# Reshaping a nanobody against riboflavin kinase

A leucine near the end of a helix in riboflavin kinase sat at the heart of this binding site, offering a nanobody both a greasy side chain to lean on and a backbone to hydrogen-bond with. Beyond it ran a loop rich in glycine and glutamate, then a proline and a strand bearing an arginine.

The target sequence: MSQTHYQNQFKDILGSGAWPGTLNVDLYGDNLSNYRGLRVLAGLEEGEGVEGAVPIRIQGFERSGRSFGGATAFKAEISRGGDDWVPCAILIPDLTRHTRTAEVISSSFLREALPCEDGDEVTIRLI

The starting nanobody (VHH): DVQLQASGGGSVQAGGSLRLSCVASQNISNIFWMGWYRQVPGSQRERVALINGDFLKYAGSVEGRFTISRDNAKNSIYLQMNNLKPEDSAVYYCRAYDGTFYWGQGTQVTVSS

Predicted complex (target, then binder):
């Protein structure tokens, strides 16, 4: 999601351009149920959505004869713990294969800003 | 609030075609996604097609036979249904999502063998 076309749309969501990678966060329990509710709002599943969540459309595009799909974004904040919340968005691409893993984008490099490594626990809340 | 008006249902022989229309009361460019659902008596409504921008999604049972489309100038979506089968008989509903879910009134499709 580092293409210039996506970056302009991410700027509108995040207030600045996104770091060119995503943080993938594995989900379970209530967080998994909430994520599946976001997939319902994105149009990828049927079921109960998440009340109050506000979807934001990320438009797809074509370049050099290839199609690059769109996505749905939800504004959020992420923390390693305590009161140190970093602005972000949960990204659900139209063609995502993730059903239990959230892709998270931010203007910050989250692995350094939190900080975190694979296997660390983080908390995400919708805003 | 979004008001949705579905039309175009009717009776047709197996193998035939129908085109459903759904007109929205407001500019559909402000609607996040729209879709077509159907319901057989005694069953839950099931989604048969969705349109979200350029993203189209179909139920497996209708893929290749049904086509959803949008005309922003007419504030409408359509469902072109080809090669209809008796199991496609149902009440068809238009649905919209803009942060809140809205349903249209149903239109009956009956396919005779």
């Amino acid at each position: 999601m580092s293409q210039t076309h996506y970056q302009n749309q991410f700027k509108d969501i995040l207030g600045s351009g996104a770091w060119p990678g995503t943080l993938n966060v594995d989900l379970y329990g209530d967080n998994l149920s909430n994520y599946r509710g976001l997939r319902v709002l994105a149009g990828l599943e049927e079921g109960e959505g998440v009340e109050g969540a506000v979807p934001i459309r990320i438009q797809g595009f074509e370049r050099s004869g290839r199609s690059f799909g769109g996505a749905t974004a939800f504004k959020a904040e992420i923390s390693r713990g305590g009161d140190d919340w970093v602005p972000c968005a949960i990204l659900i691409p139209d063609l995502t294969r993730h059903t239990r893993t959230a892709e998270v984008i931010s203007s910050s490099f989250l692995r350094e800003a939190l900080p975190c490594e694979d296997g660390d626990e983080v908390t995400i809340r919708l805003i | 609030d979004v008001q949705l008006q579905a039309s175009g249902g009717g009776s047709v022989q197996a193998g035939g075609s129908l085109r459903l229309s759904c007109v929205a009361s407001q500019n559909i460019s402000n609607i996040f996604w729209m879709g077509w659902y159907r319901q057989v008596p005694g069953s839950q409504r099931e989604r048969v097609a969705l349109i979200n921008g350029d993203f189209l999604k179909y139920a497996g049972s209708v893929e290749g036979r049904f086509t959803i489309s949008r005309d922003n100038a007419k504030n409408s979506i359509y469902l072109q249904m080809n090669n209809l089968k008796p199991e496609d008989s149902a009440v068809y509903y238009c649905r919209a999502y803009d942060g809140t879910f809205y349903w249209g009134q149903g239109t009956q499709v009956t396919v005779s063998s």

All structures and binding effects described here were computed, and none was measured. Residues are numbered sequentially along each chain, not by an antibody scheme.

That leucine was target L41. In the starting model, binder Y97 and F101 in CDR3 rested against it, while W33 in CDR1 hydrogen-bonded to its backbone. Binder F32 covered the patch around target P55, CDR2 lay along target G43, L44, R57 and D94, and the nanobody's framework residues Y37 and R47 held target E46. Each trial changed the best design so far, called the parent, and was compared with it.

## Trial 1: N52L

Binder N52, in CDR2, lay against target R57. With leucine in its place, the design scored far above the parent, and N52L was carried forward.

L52 still touched R57, while binder F32 lost its contact with target I56. Arginine has a hydrocarbon stem beneath its charged tip, and leucine may have suited that stem better than a polar amide did.

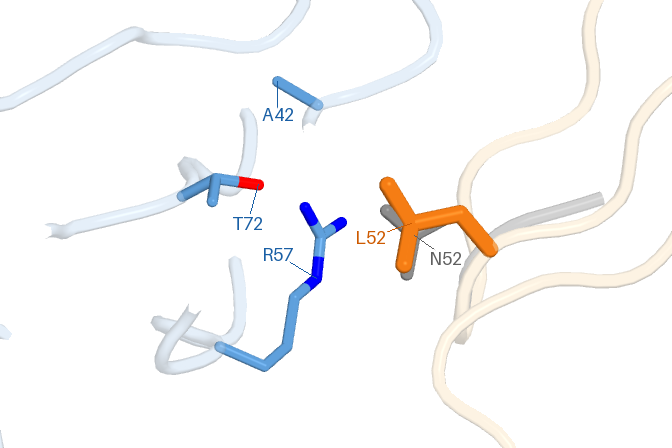
N52L beside target A42, R57 and T72, with the old side chain in gray, the new one in orange and the target's residues in blue. Each close-up shows one of several predicted models, with close polar atoms joined by dashes; a bond that most other predictions lack is treated as absent in the text.

## Trial 2: Y97W

Binder Y97, which touched target L41 and P55, was enlarged to tryptophan. The variant came out behind in the prediction and was set aside.

W97 kept L41, reached target G49, V50, E51 and A53, and hydrogen-bonded to the A53 backbone. However, it left P55, and other contacts rearranged, including the loss of a salt bridge from binder R95 to target E46. Accommodating the larger ring may have cost more than its new contacts repaid.

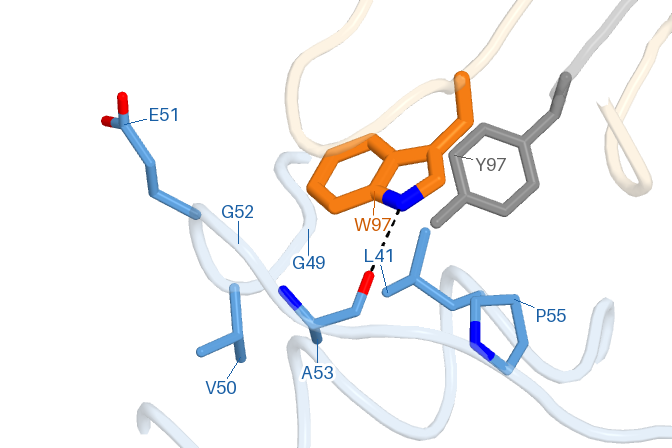
Y97W with target L41, P55 and the loop from G49 to A53.

## Trial 3: Y97I

The same tyrosine, against target L41 and P55, next became isoleucine. This scored far below the parent, so Y97 stayed.

The nanobody could not be placed reliably on the target. A short, branched side chain probably could not span L41 and P55 as a ring did.

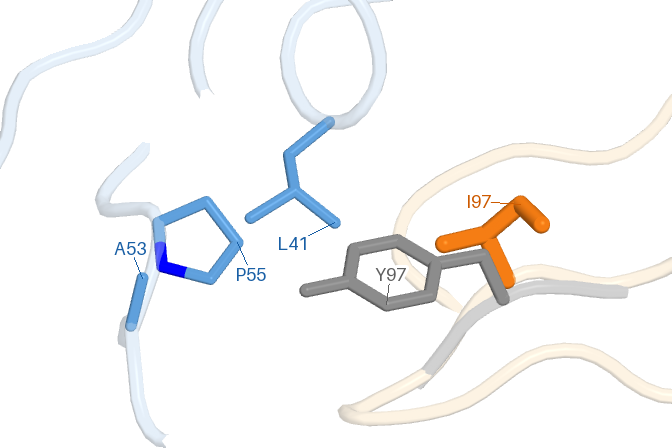
Y97I near target L41, A53 and P55.

## Trial 4: K57N

Asparagine replaced binder K57, a CDR2 residue that only grazed target G43 and L44. The prediction put the variant far behind, and it was dropped.

N57 brushed G43 alone, and the nanobody shifted. Binder F32 left target R57 and T72 and picked up V54, while binder Y37 lost its hydrogen bond to target E46. Despite its light contact, the lysine may have helped set the binding orientation.

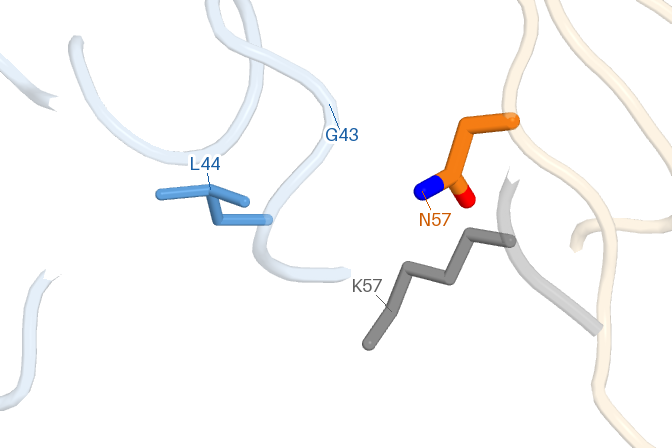
K57N beside target G43 and L44.

## Trial 5: F32M+L52D+K57N

Binder F32 had covered target P55, R57 and T72, binder L52 had met target R57, and binder K57 had skimmed target G43 and L44. Replacing them together left the design far behind in the prediction, and the parent stood.

No dependable bound arrangement emerged. An aspartate near the target's arginine might have offered a salt bridge, but it did not rescue a combination that included the already costly K57N.

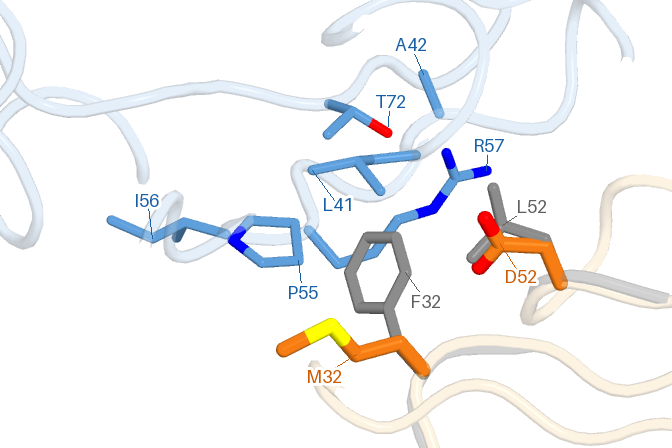
L52D and F32M laid onto the parent's pose, near target A42, P55, R57 and T72.

## Trial 6: L52I+F55I+R95Q

In the parent, binder L52 touched target R57, F55 rested on target L44 and D94, and R95 paired with target E46. The variant scored far below it and was discarded.

Its position on the target was uncertain. Glutamine removed the charge needed for a salt bridge, and the isoleucines reshaped CDR2, but these effects could not be separated.

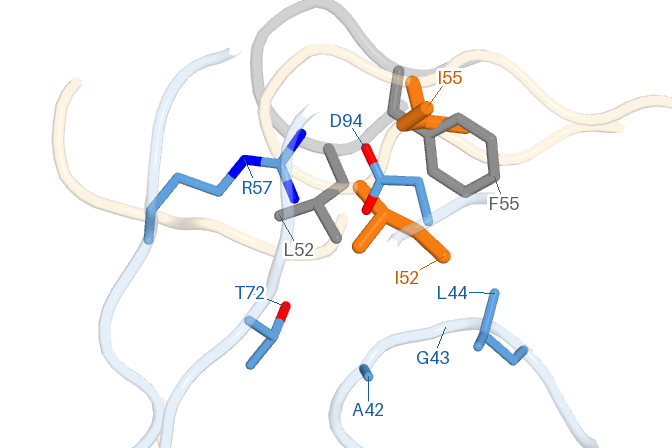
F55I and L52I overlaid on the parent's pose, with target L44, R57 and D94 among the residues drawn.

## Trial 7: G53D

Binder G53, in CDR2, had no lasting contact with the target. Aspartate there came out far behind in the prediction, so glycine remained.

There was no trustworthy complex, and contacts did not explain the loss. The loop may have needed glycine's small size or unusual backbone freedom.

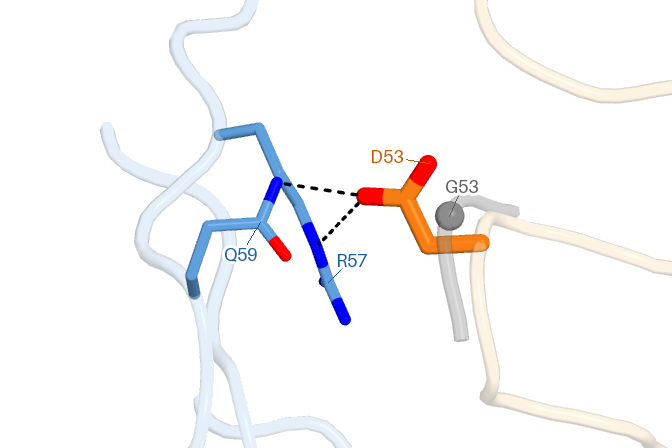
G53D near target R57 and Q59.

## Trial 8: F32M

This time binder F32, lying on target P55, R57 and T72, became methionine with no other change. The design scored far below the parent and was not kept.

The model found no convincing placement. A flexible, unbranched chain may have made a poor partner for the rigid ring of P55.

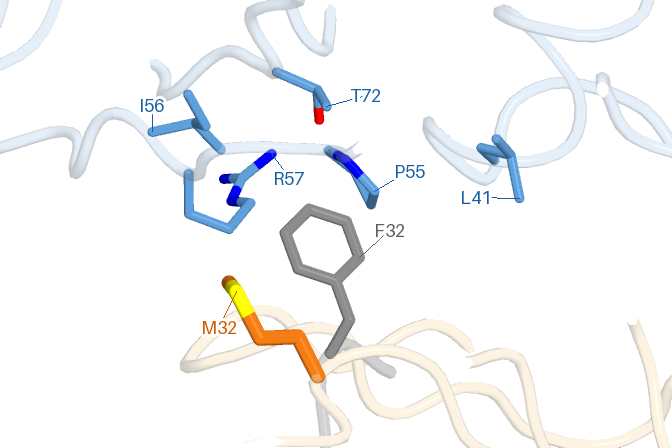
F32M among target L41, P55, I56, R57 and T72.

## Trial 9: F101V

Valine replaced binder F101, which leaned on target L41. The variant finished far behind in the prediction, leaving the parent unchanged.

Its binding geometry was unresolved. Valine is hydrophobic too, but it probably lacked the reach and broad face to cover the leucine.

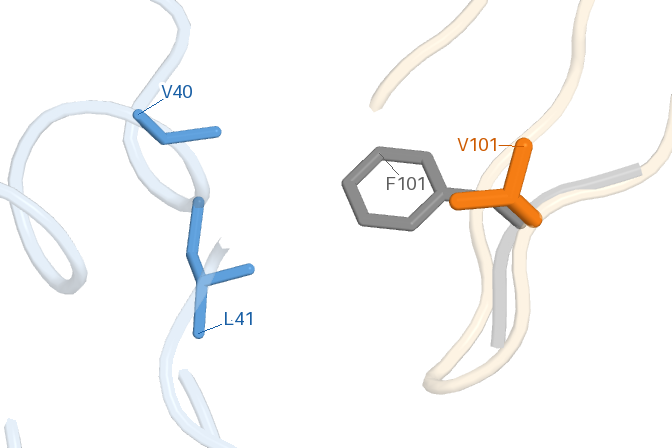
F101V laid onto the parent's pose beside target V40 and L41.

## Trial 10: F32L+L52Q+K57L

These replacements altered binder F32, on target P55, R57 and T72; binder L52, also on target R57; and binder K57, at the edge of target G43 and L44. Together they scored far below the parent, and none was retained.

No reliable complex was available to inspect. Returning an amide to position 52 may have undone the earlier gain, though either new leucine could also have contributed.

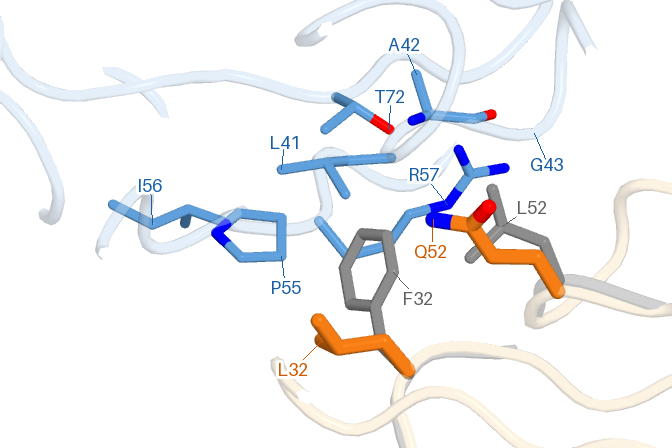
L52Q and F32L superimposed on the parent's pose, near target A42, P55, R57 and T72.

## Trial 11: F101M

Binder F101, against target L41, was changed to methionine. The result scored below the parent, so phenylalanine stayed.

M101 made only glancing contact with target V40 and L41. The loss was smaller than with valine, suggesting that a long side chain could partly stand in for the ring.

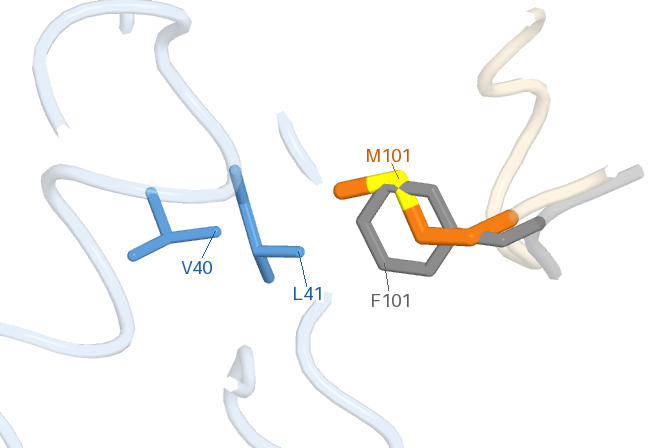
F101M next to target V40 and L41.

## Trial 12: F32I+Y97W+D98S

Binder F32 had touched target P55, R57 and T72, Y97 had bridged target L41 and P55, and D98 had no steady partner. The combination came out ahead in the prediction and became the new parent.

I32 touched only P55. W97 lay against target L41, G49, V50 and P55 and hydrogen-bonded to the A53 backbone, while S98 made no stable contact. Binder W33 moved its hydrogen bond from the backbone of target L41 to that of V40, and binder L52 gained target A42.

Y97W alone had scored below its parent, so context mattered. Perhaps the smaller residue at 32 let tryptophan reach the loop without leaving P55, but removing the charge at 98 may also have played a part.

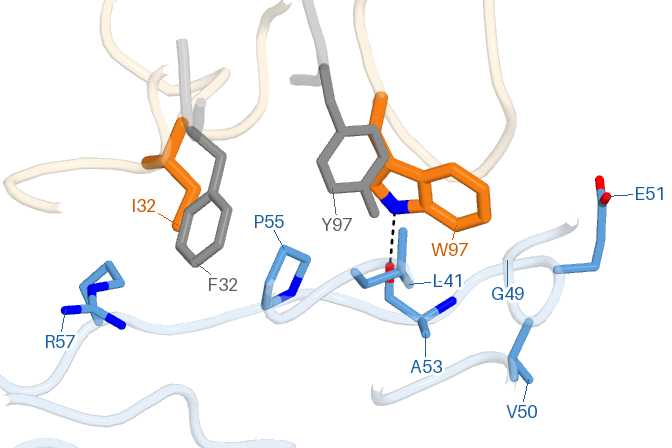
Y97W and F32I with target L41, G49, V50, A53, P55 and R57.

## Trial 13: L50S+L52E+T100D

Binder L50 had brushed target G43, L52 had sat against target A42 and R57, and T100 had hydrogen-bonded to target E51. The variant scored far below the new parent and was dropped.

It had no well-defined position on the target. Aspartate at 100 could have repelled E51, and losing both leucines removed hydrophobic surface, but neither explanation was tested alone.

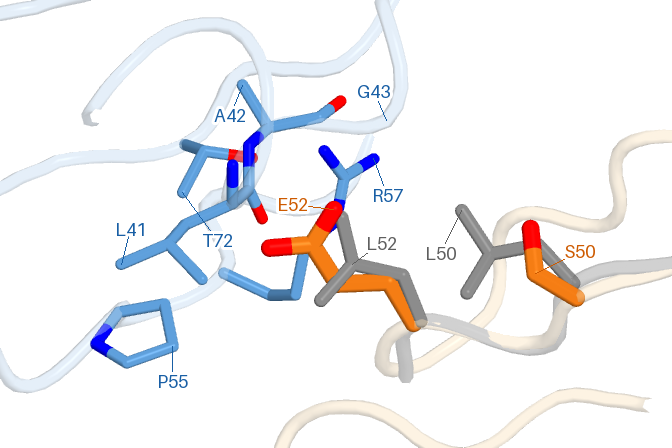
L52E and L50S laid onto the parent's pose, near target A42, G43 and R57.

## Trial 14: N30D

Binder N30, in CDR1, made no persistent target contact. With aspartate there, the design scored about level with the parent, which was retained.

D30 found no partner either, and probably lay too far from the target for its charge to matter.

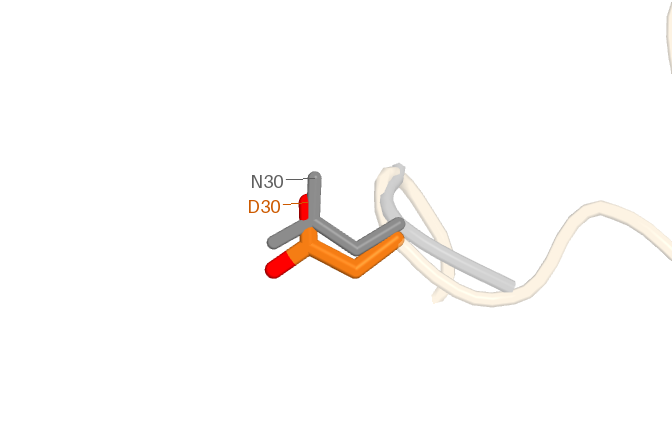
N30D, with no target residue close enough to be drawn.

## Trial 15: L52V+F55A+W97F

Binder L52 had touched target A42 and R57, and F55 had met target R57 and D94. Binder W97 had spanned target L41, G49, V50 and P55 while bonding to the A53 backbone. Shrinking all three came out roughly even in the prediction, and the parent stayed.

V52 kept A42 and formed a backbone hydrogen bond with target R57, A55 scarcely reached its old partners, and F97 held L41 and P55. In this combination, a ring across L41 and P55 seemed sufficient without tryptophan's extra loop contacts.

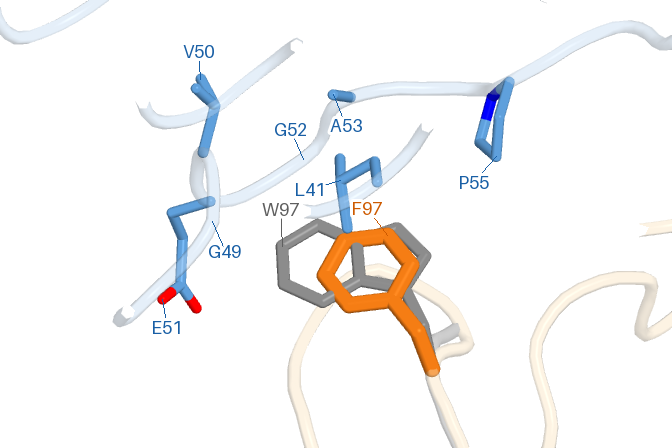
W97F with target L41, P55 and the loop from G49 to A53.

## Trial 16: I32M+L50Y+F101L

Binder I32 had rested on target P55, L50 had skimmed target G43, and F101 had covered target V40 and L41. This set fell far behind in the prediction and was rejected.

The model could not settle on a complex. Methionine at 32 and loss of the ring at 101 had each been costly before, making both plausible causes, while the effect of L50Y remained unknown.

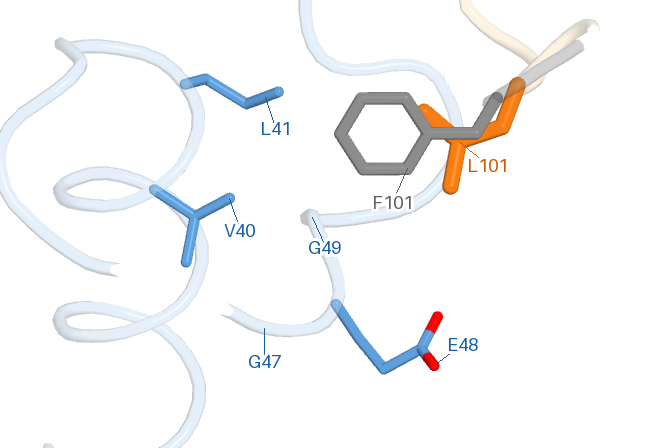
F101L from the combined variant, laid onto the parent's pose near target V40, L41 and G47 to G49.

## Trial 17: F101L

Leucine alone replaced binder F101 over target V40 and L41. The design scored far below the parent, and F101 was kept.

Again, no credible placement emerged. Together with the valine and methionine results, this suggested that the patch needed a broad, flat ring as well as hydrophobic character.

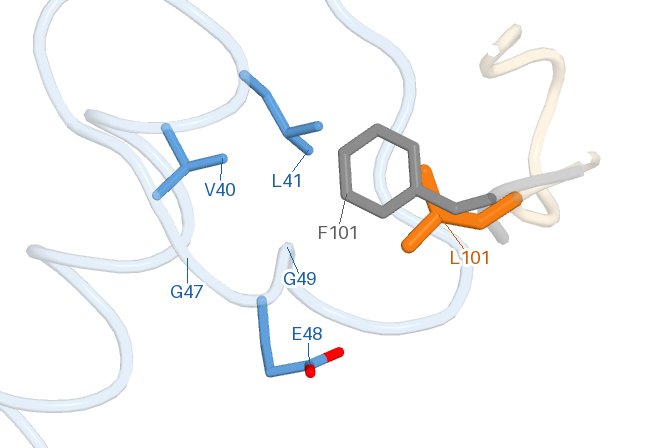
F101L alone, laid onto the parent's pose near target V40, L41 and G47 to G49.

## The resulting design

The best design came from trial 12 and carried F32I+N52L+Y97W+D98S. It scored far above the starting nanobody, with moderate confidence in its predicted interface.

Its sequence: DVQLQASGGGSVQAGGSLRLSCVASQNISNIIWMGWYRQVPGSQRERVALILGDFLKYAGSVEGRFTISRDNAKNSIYLQMNNLKPEDSAVYYCRAWSGTFYWGQGTQVTVSS

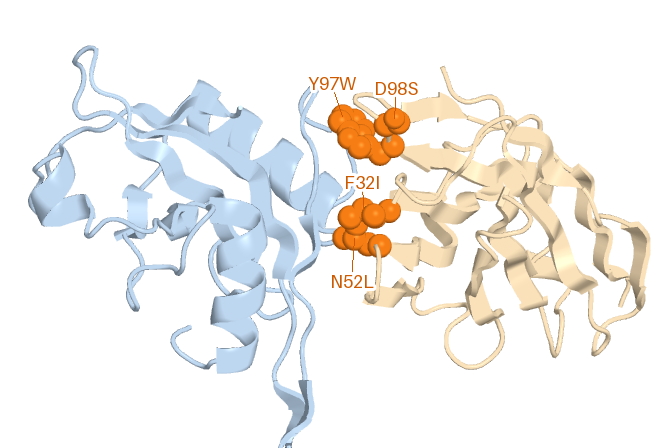
The whole final complex, with the target in pale blue, the binder in pale orange and the side chains that differ from the start as orange spheres.

## What this target wants from a binder

The predictions favored aromatic cover over target V40, L41 and P55, supplied by phenylalanine at binder position 101 and a ring at 97, alongside W33. Tryptophan at 97 came out ahead only when introduced with I32 and S98. In CDR2, they favored leucine at 52 against target A42 and R57, with binder G53 and K57 preserved. Valine at 52 and alanine at 55 were tolerated in one combination.

Polar contacts surrounded this modelled core. Binder Y37 and R47 held target E46, binder D54 paired with target R57, and binder G99 and T100 bonded to target G52 and E51, respectively, although none of these binder residues was tested alone.

The predictions argued against aliphatic replacements at binder positions 97 and 101, methionine at 32, aspartate at 53 and asparagine at 57. Polar or acidic replacements for L52 also fared poorly, though only tested in combinations. Across the site, predicted binding seemed to depend on the shape of each hydrophobic side chain and its fit with its neighbors.